The starting design is an 83-residue helical minibinder that lays its first two helices against a polymerase beta nucleotidyltransferase domain-containing protein from Chlorobiaceae.

Target sequence: MHAKDSKNGEIKRLRQYLENRSDVSFAMVFGSFARGKERKGSDLDVAIFFLEDVVPQGFDVLVFEQELSDVAEREVDLVILNSAGIFLRHQIQKCHQMLVLHSKLAYERYRERTMQDYDEYRYLNPEKSYA

Starting binder sequence: SAELLLALARKYYRKQKRAARLLAEEKASGDRSPAYEAYLLDKVERFFGKMRDALGSVESYPDETERIYQAAERLLERVRAAQ

Predicted complex (target, then binder):
């Protein structure tokens, strides 16, 4: 009980905070926390897909990350899914815990796009490795 | 404040160093995972970017800013060269 409560506390606080944000379309935890293998000192990896007209930029991303860290009571490493690379998006899709799903349609479109982009990456990557 | 921004930049540099160390350990392991290596490499790249973004808002301390940037840039170069 105690160990499980400690693992879920950060995620529970983040979920509650993000559920109340209208600029978040969906959000996920990934990395060691999603696999249940976090260690003391591990960052909490959080990925957020924002509504397109309100995606934070530059320093505002760092400010928001600090807010999330304060809420979670643990260092958060924030990934902005709207601009994340193909390989990272694929890895997050394979193993994550959903925090917030305000738009199922946006998530479904993101998932399909991520799968299509990764298929293309795979075919192009071997050619670029030999070039 | 400039002092808080420098502290933030130093934090991201520390995280970059940690990710680089973990990447080197994974590469040296007998059970290397290309997916985990790619994940760690991505962290090295992203923490460099976050450190740079924090330093870009600093209006003073040009010597300290330059030292942090050069250290992080050298680390990134070493990591990329090891790929």
């Amino acid at each position: 009980m105690h160990a499980k409560d400690s693992k879920n506390g950060e995620i529970k606080r983040l979920r509650q905070y993000l559920e109340n944000r209208s600029d978040v379309s969906f959000a996920m935890v990934f990395g060691s926390f999603a696999r249940g293998k976090e260690r003391k000192g591990s960052d909490l990896d959080v990925a957020i897909f924002f509504l397109e007209d309100v995606v934070p930029q530059g320093f505002d991303v760092l400010v928001f990350e600090q807010e999330l860290s304060d809420v979670a009571e643990r260092e958060v490493d924030l990934v902005i899914l709207n601009s994340a690379g193909i390989f990272l998006r694929h890895q997050i899709q394979k193993c994550h815990q959903m925090l917030v799903l305000h738009s199922k349609l946006a998530y479904e479109r993101y998932r399909e796009r991520t799968m299509q982009d990764y298929d293309e990456y795979r075919y192009l990557n071997p050619e670029k490795s030999y070039a | 404040s400039a002092e808080l921004l420098l502290a933030l930049a130093r934090k991201y540099y520390r995280k970059q160093k940690r990710a680089a160390r973990l990447l080197a350990e994974e590469k040296a392991s007998g059970d290397r995972s290309p997916a985990y290596e790619a994940y760690l490499l991505d962290k090295v790249e992203r923490f460099f970017g976050k450190m740079r973004d924090a330093l870009g808002s600093v209006e003073s301390y040009p010597d300290e800013t330059e030292r942090i940037y050069q250290a992080a840039e050298r680390l990134l170069e070493r990591v990329r060269a090891a790929q």

All structures and outcomes here are computed, not measured. On binder helix 1, Leu5, Leu8 and Tyr12 cover target Phe59 and Leu62, while Lys11 and Lys15 reach target Asp43, Gln66 and Glu75. On helix 2, Lys43, Arg46 and Lys50 pair with acidic target residues, sharing Asp77, and Ala38, Tyr39 and Asp42 rest on target Phe87, Phe30 and Leu88, respectively. Each mutant is made from, and compared with, the best design so far.

If p.Arg18Val is introduced into helix 1, binding is predicted to weaken. Arg18 only grazes target Gly41 and Ser42, and valine makes no lasting contact. The long, positive side chain may suit the area around target Asp43, or simply favor the helix more than valine does. Arg18 stays.

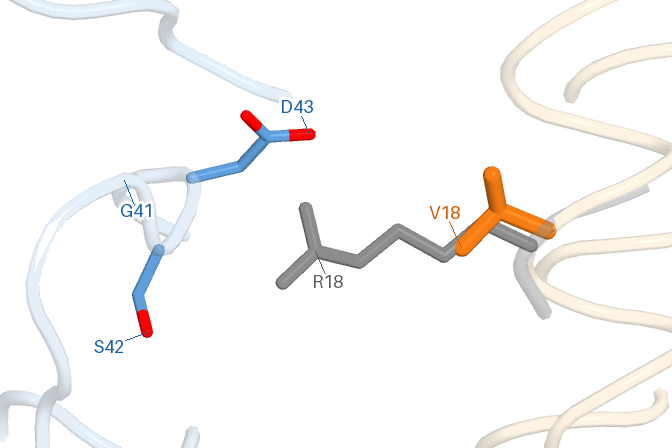
Replacement p.Arg18Val near target Gly41, Ser42 and Asp43, with the old side chain gray, the new one orange and target residues blue. These views use one predicted model apiece and draw its polar contacts as dashes; the description keeps to bonds found in a majority of the models.

The mutant combining p.Tyr39Met and p.Ala54Trp on helix 2 is probably a worse binder, by prediction. Methionine gives up the tyrosine's packing on target Phe30 and hydrogen bond to Asp45, merely brushing Arg35. Trp54 gains packing on target Phe59 and Leu62. Nearby, binder Leu4 reaches target Phe59 and binder Lys15 pairs with target Asp77, but Arg46 and Lys50 lose their salt bridges to it. The added packing apparently fails to repay the polar losses, and neither replacement is kept.

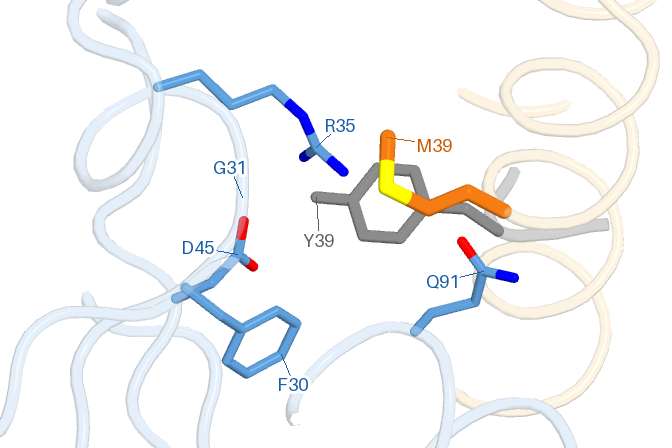
Replacement p.Tyr39Met with target Phe30, Arg35 and Asp45.

In the model, p.Ser57Gln on helix 2 appears to leave the binder better at binding. Serine hardly reaches target Phe59, whereas glutamine packs against it, and binder Pro34 also settles onto target Tyr130. Glutamine's extra length probably lets it cover the ring while its amide stays in water. This mutant becomes the best design so far.

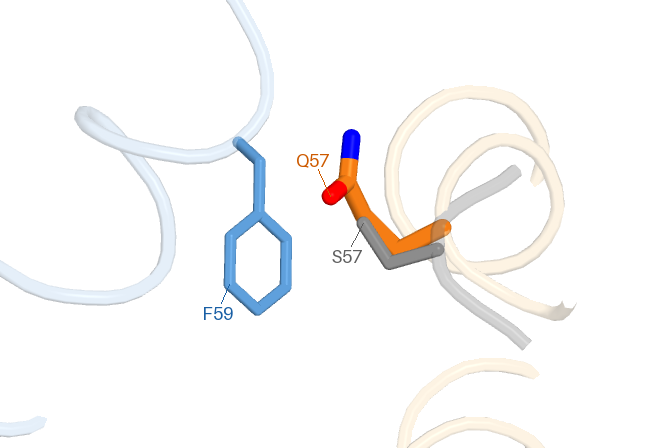
Replacement p.Ser57Gln beside target Phe59.

Taken together, p.Leu8Phe and p.Tyr36Leu strongly disfavor predicted binding. Phe8 packs on target Phe59, where leucine only skims Phe59 and Leu62. On helix 2, Leu36 loses the tyrosine's faint contact with target Arg35, while binder Lys15 gains packing on target Glu75. These contacts do not explain so large a drop, and the pair is discarded.

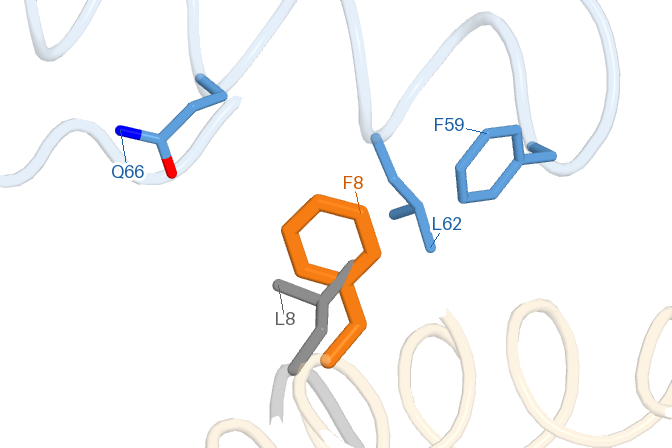
Replacement p.Leu8Phe with target Phe59, Leu62 and Gln66.

The mutant with p.Leu8Gln and p.Asp42Pro is computed to underperform the best design so far by a wide margin. Gln8 brushes target Phe59 and Leu62 much as leucine does, but puts a polar group beside them. Pro42 largely loses the aspartate's packing on target Leu88 and, lacking a backbone NH, may distort helix 2. Either could be responsible, and neither is kept.

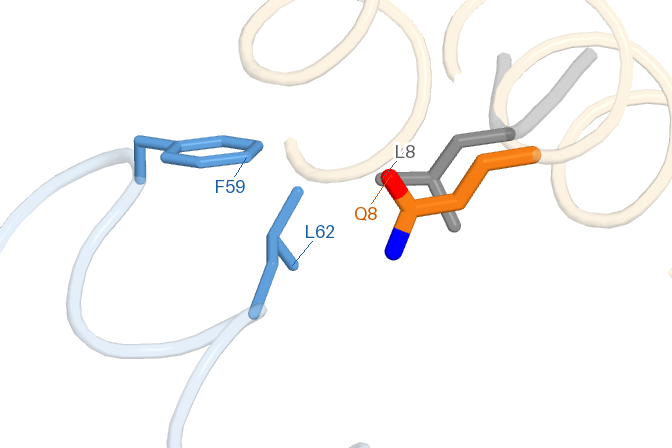
Replacement p.Leu8Gln with target Phe59 and Leu62.

If p.Phe47Met is introduced into helix 2, binding is expected to stay about the same. The ring's packing on target Asp77 disappears, while binder Lys15 gains packing on target Glu75. An aromatic ring against a carboxylate may contribute little. With nothing gained overall, Phe47 stays.

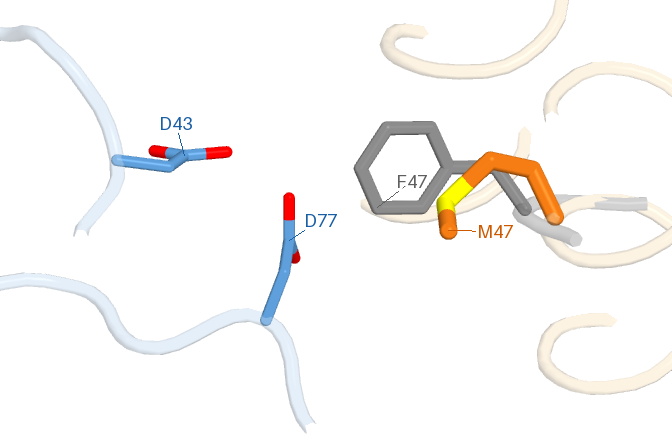
Replacement p.Phe47Met near target Asp43 and Asp77.

Replacement p.Ala54Arg gives what is predicted to be a much worse binder. Alanine sits at the edge of target Phe59 and Leu62; with arginine, the complex can no longer be placed reliably. A long, charged side chain probably fits poorly against this hydrophobic patch. Ala54 stays.

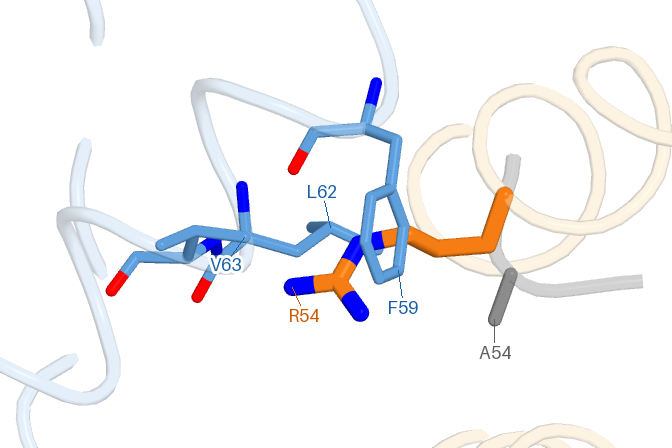
Replacement p.Ala54Arg, laid onto the earlier design's pose, with target Phe59, Leu62 and Val63.

In the model, p.Asp53Tyr with p.Gln57Trp leaves the binder far worse at binding. Tyr53 still packs on target Gly58 and Trp57 on target Phe59, so the rings find no new partners, and binder Asp42 comes off target Leu88. Two bulky groups a turn apart may shift helix 2. Both are dropped.

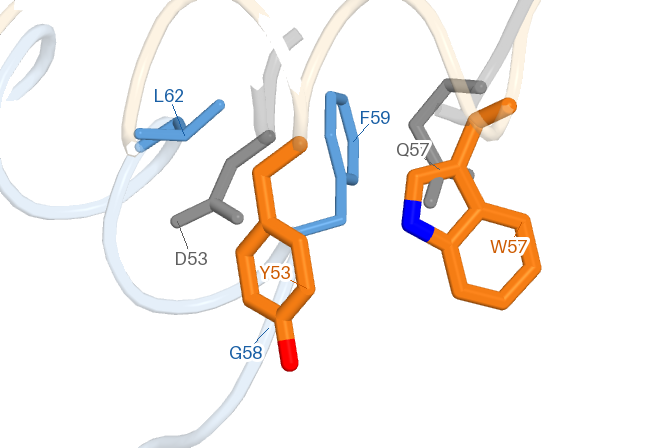
Replacements p.Asp53Tyr and p.Gln57Trp with target Gly58, Phe59 and Leu62.

Together, p.Lys15Met and p.Asp42Arg appear to disfavor binding heavily in the prediction, which yields no dependable arrangement of the complex. Methionine cannot form the salt bridges that Lys15 makes to target Asp43 and Glu75, and arginine brings bulk and opposite charge to the position against target Leu88. Their effects cannot be separated, and neither is kept.

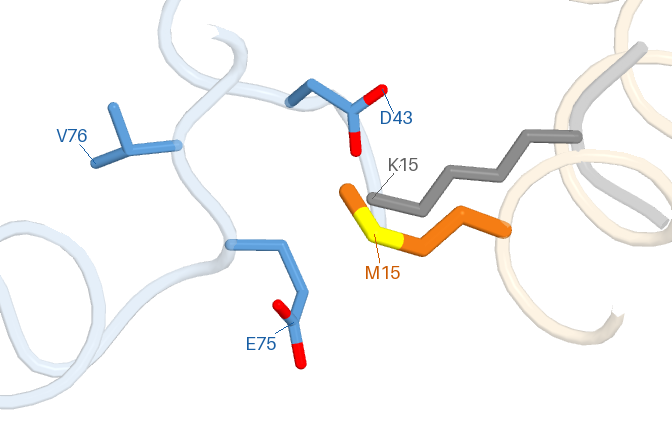
Replacement p.Lys15Met with target Asp43, Glu75 and Val76.

The mutant with p.Arg52Lys and p.Asp53Leu is predicted to outperform the best design so far, and takes its place. Neither residue at position 52 holds a contact with the target. Leu53 keeps the aspartate's packing on target Gly58 and adds Leu62, while binder Leu8 now packs on target Phe59. Exchanging a charge for a hydrophobic group at this patch is the likelier cause, though the two replacements arrive together.

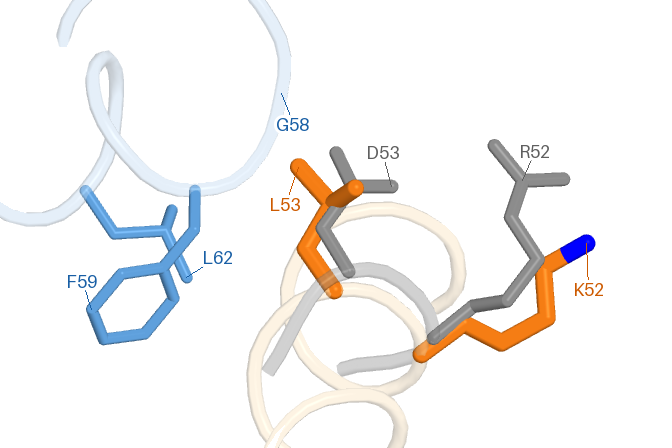
Replacements p.Asp53Leu and p.Arg52Lys with target Gly58, Phe59 and Leu62.

If p.Pro34Glu and p.Asp42Asn are introduced, predicted binding stays about the same. Glu34 packs on target Tyr130 as proline does, and Asn42 preserves the contact with target Leu88, suggesting that this contact needs no negative charge. The pair is not carried forward.

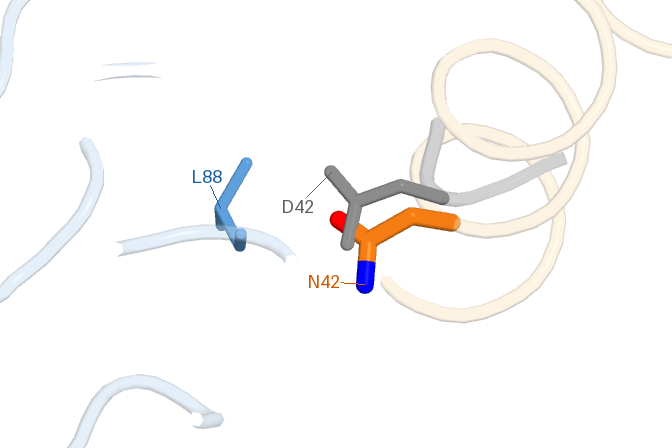
Replacement p.Asp42Asn beside target Leu88.

The combination of p.Tyr12Leu and p.Gln57Ser makes a far worse binder in the model. Leu12 loses the tyrosine's packing on target Leu62 and Glu65 and its hydrogen bond to Glu65, while Ser57 retreats from target Phe59. Binder Leu8 also loses its packing on target Phe59, and Lys11 its hydrogen bond to target Gln66. Shortening both side chains seems to loosen both helices, and the mutant is discarded.

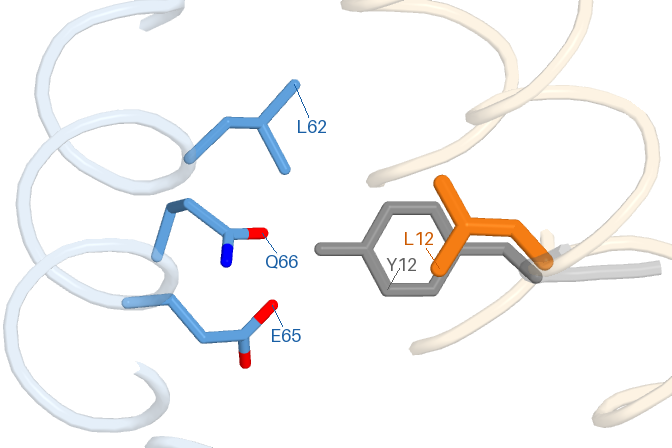
Replacement p.Tyr12Leu with target Leu62, Glu65 and Gln66.

In the model, p.Asp42Asn with p.Gly49Glu leaves the binder no better or worse at binding. Asparagine, close to aspartate in shape, again packs on target Leu88. Position 49 on helix 2 has no stable target contact with either residue. Neither replacement is kept.

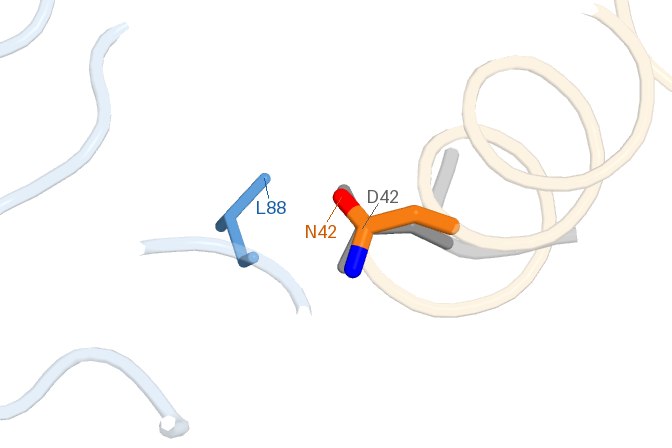
Replacement p.Asp42Asn against target Leu88.

Taken on its own, p.Lys11Arg appears neutral for predicted binding. Arginine keeps the hydrogen bond to target Gln66 but loses the salt bridge to Glu75. That bridge may be dispensable because binder Lys15 also pairs with this glutamate. Lys11 stays.

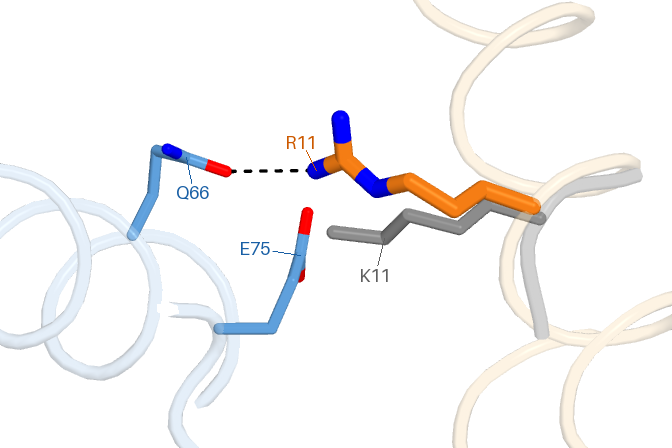
Replacement p.Lys11Arg with target Gln66 and Glu75.

The p.Thr65Val mutant is computed to match the best design so far. This position on binder helix 3 engages the target with neither side chain, although binder Lys11 picks up packing on target Glu75. Thr65 stays.

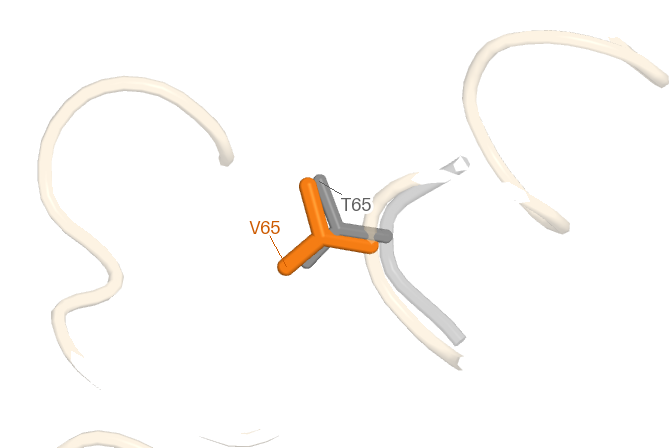
Replacement p.Thr65Val, with no target residue close enough to draw.

If p.Leu53Gly is introduced, binding is predicted to weaken sharply. The packing on target Gly58 and Leu62 gives way to glancing contacts with Phe59 and Leu62, and binder Leu8 stops packing on target Phe59. This single replacement supports a role for the leucine side chain, though glycine may also destabilize the helix. Leu53 stays.

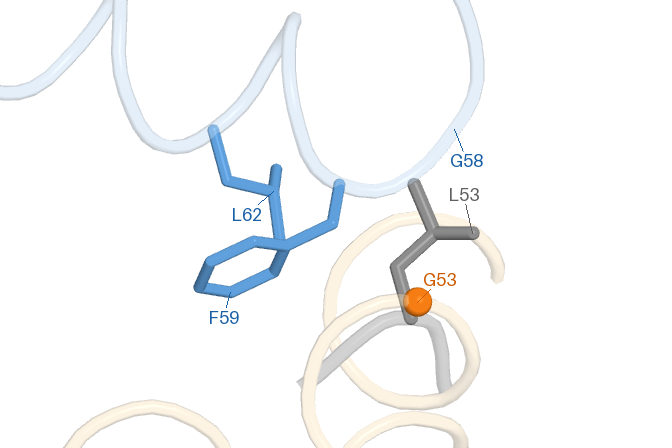
Replacement p.Leu53Gly with target Gly58, Phe59 and Leu62.

Replacement p.Pro34Glu alone is probably a neutral change, according to the prediction. This time glutamate does not hold the proline's contact with target Tyr130, which suggests that the contact adds little. Pro34 stays.

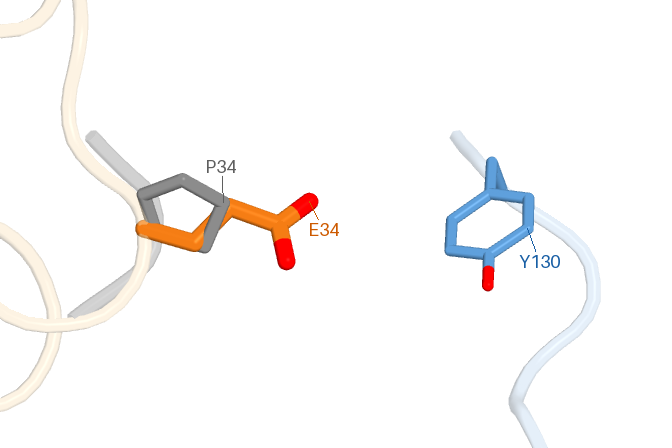
Replacement p.Pro34Glu near target Tyr130.

In the model, p.Gly49Glu with p.Glu59Arg leaves binding essentially unchanged. Neither binder position, one on helix 2 and one in the following loop, keeps contact with the target before or after, which may be why the new charges are tolerated. Neither is kept.

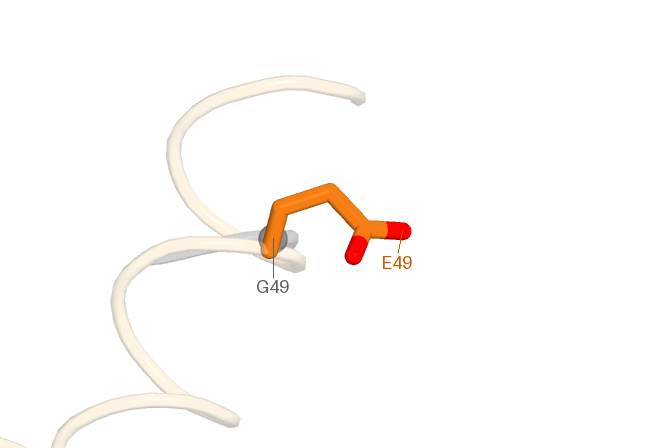
Replacement p.Gly49Glu, with no target residue close enough to draw.

The best design overall carries p.Arg52Lys, p.Asp53Leu and p.Ser57Gln. It is predicted to bind far better than the starting design, with a confidently modelled interface.

Final binder sequence: SAELLLALARKYYRKQKRAARLLAEEKASGDRSPAYEAYLLDKVERFFGKMKLALGQVESYPDETERIYQAAERLLERVRAAQ

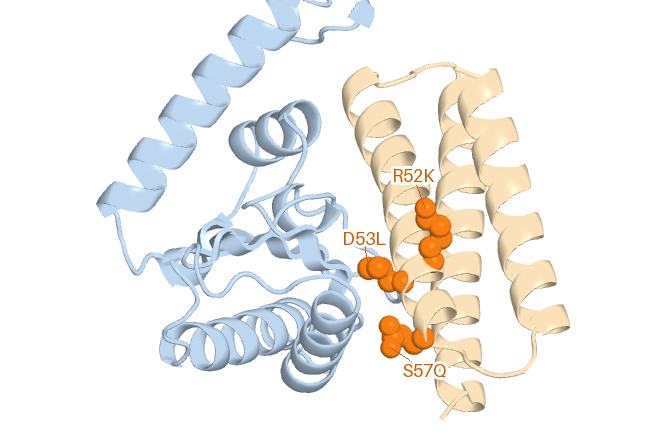
The whole final complex, with the target pale blue, the binder pale orange and the side chains that differ from the start as orange spheres.

The predictions favor a binder that covers target Gly58, Phe59 and Leu62 with medium-sized side chains: leucines at binder positions 5, 8 and 53, glutamine at 57, and a small residue at 54. Beside this patch, they favor positive charges facing the target's acids, with Lys15 on Asp43 and Glu75, Lys43 on Asp45 and Asp77, Arg46 on Asp77, and Lys50 on Glu65, Asp77 and the Leu78 backbone. Binder Tyr12 and Tyr39 combine packing with hydrogen bonds to target Glu65 and Asp45. Support for these lysines, the arginine and the tyrosines comes from modelled contacts and paired replacements only.

The predictions tolerate the replacements tried at binder positions 11, 34, 47, 49, 59 and 65, and asparagine at 42. They disfavor valine at 18, glycine at 53 and arginine at 54. Larger aromatic rings around target Phe59, and proline or arginine at binder position 42, are also best avoided, although each appears only alongside another replacement.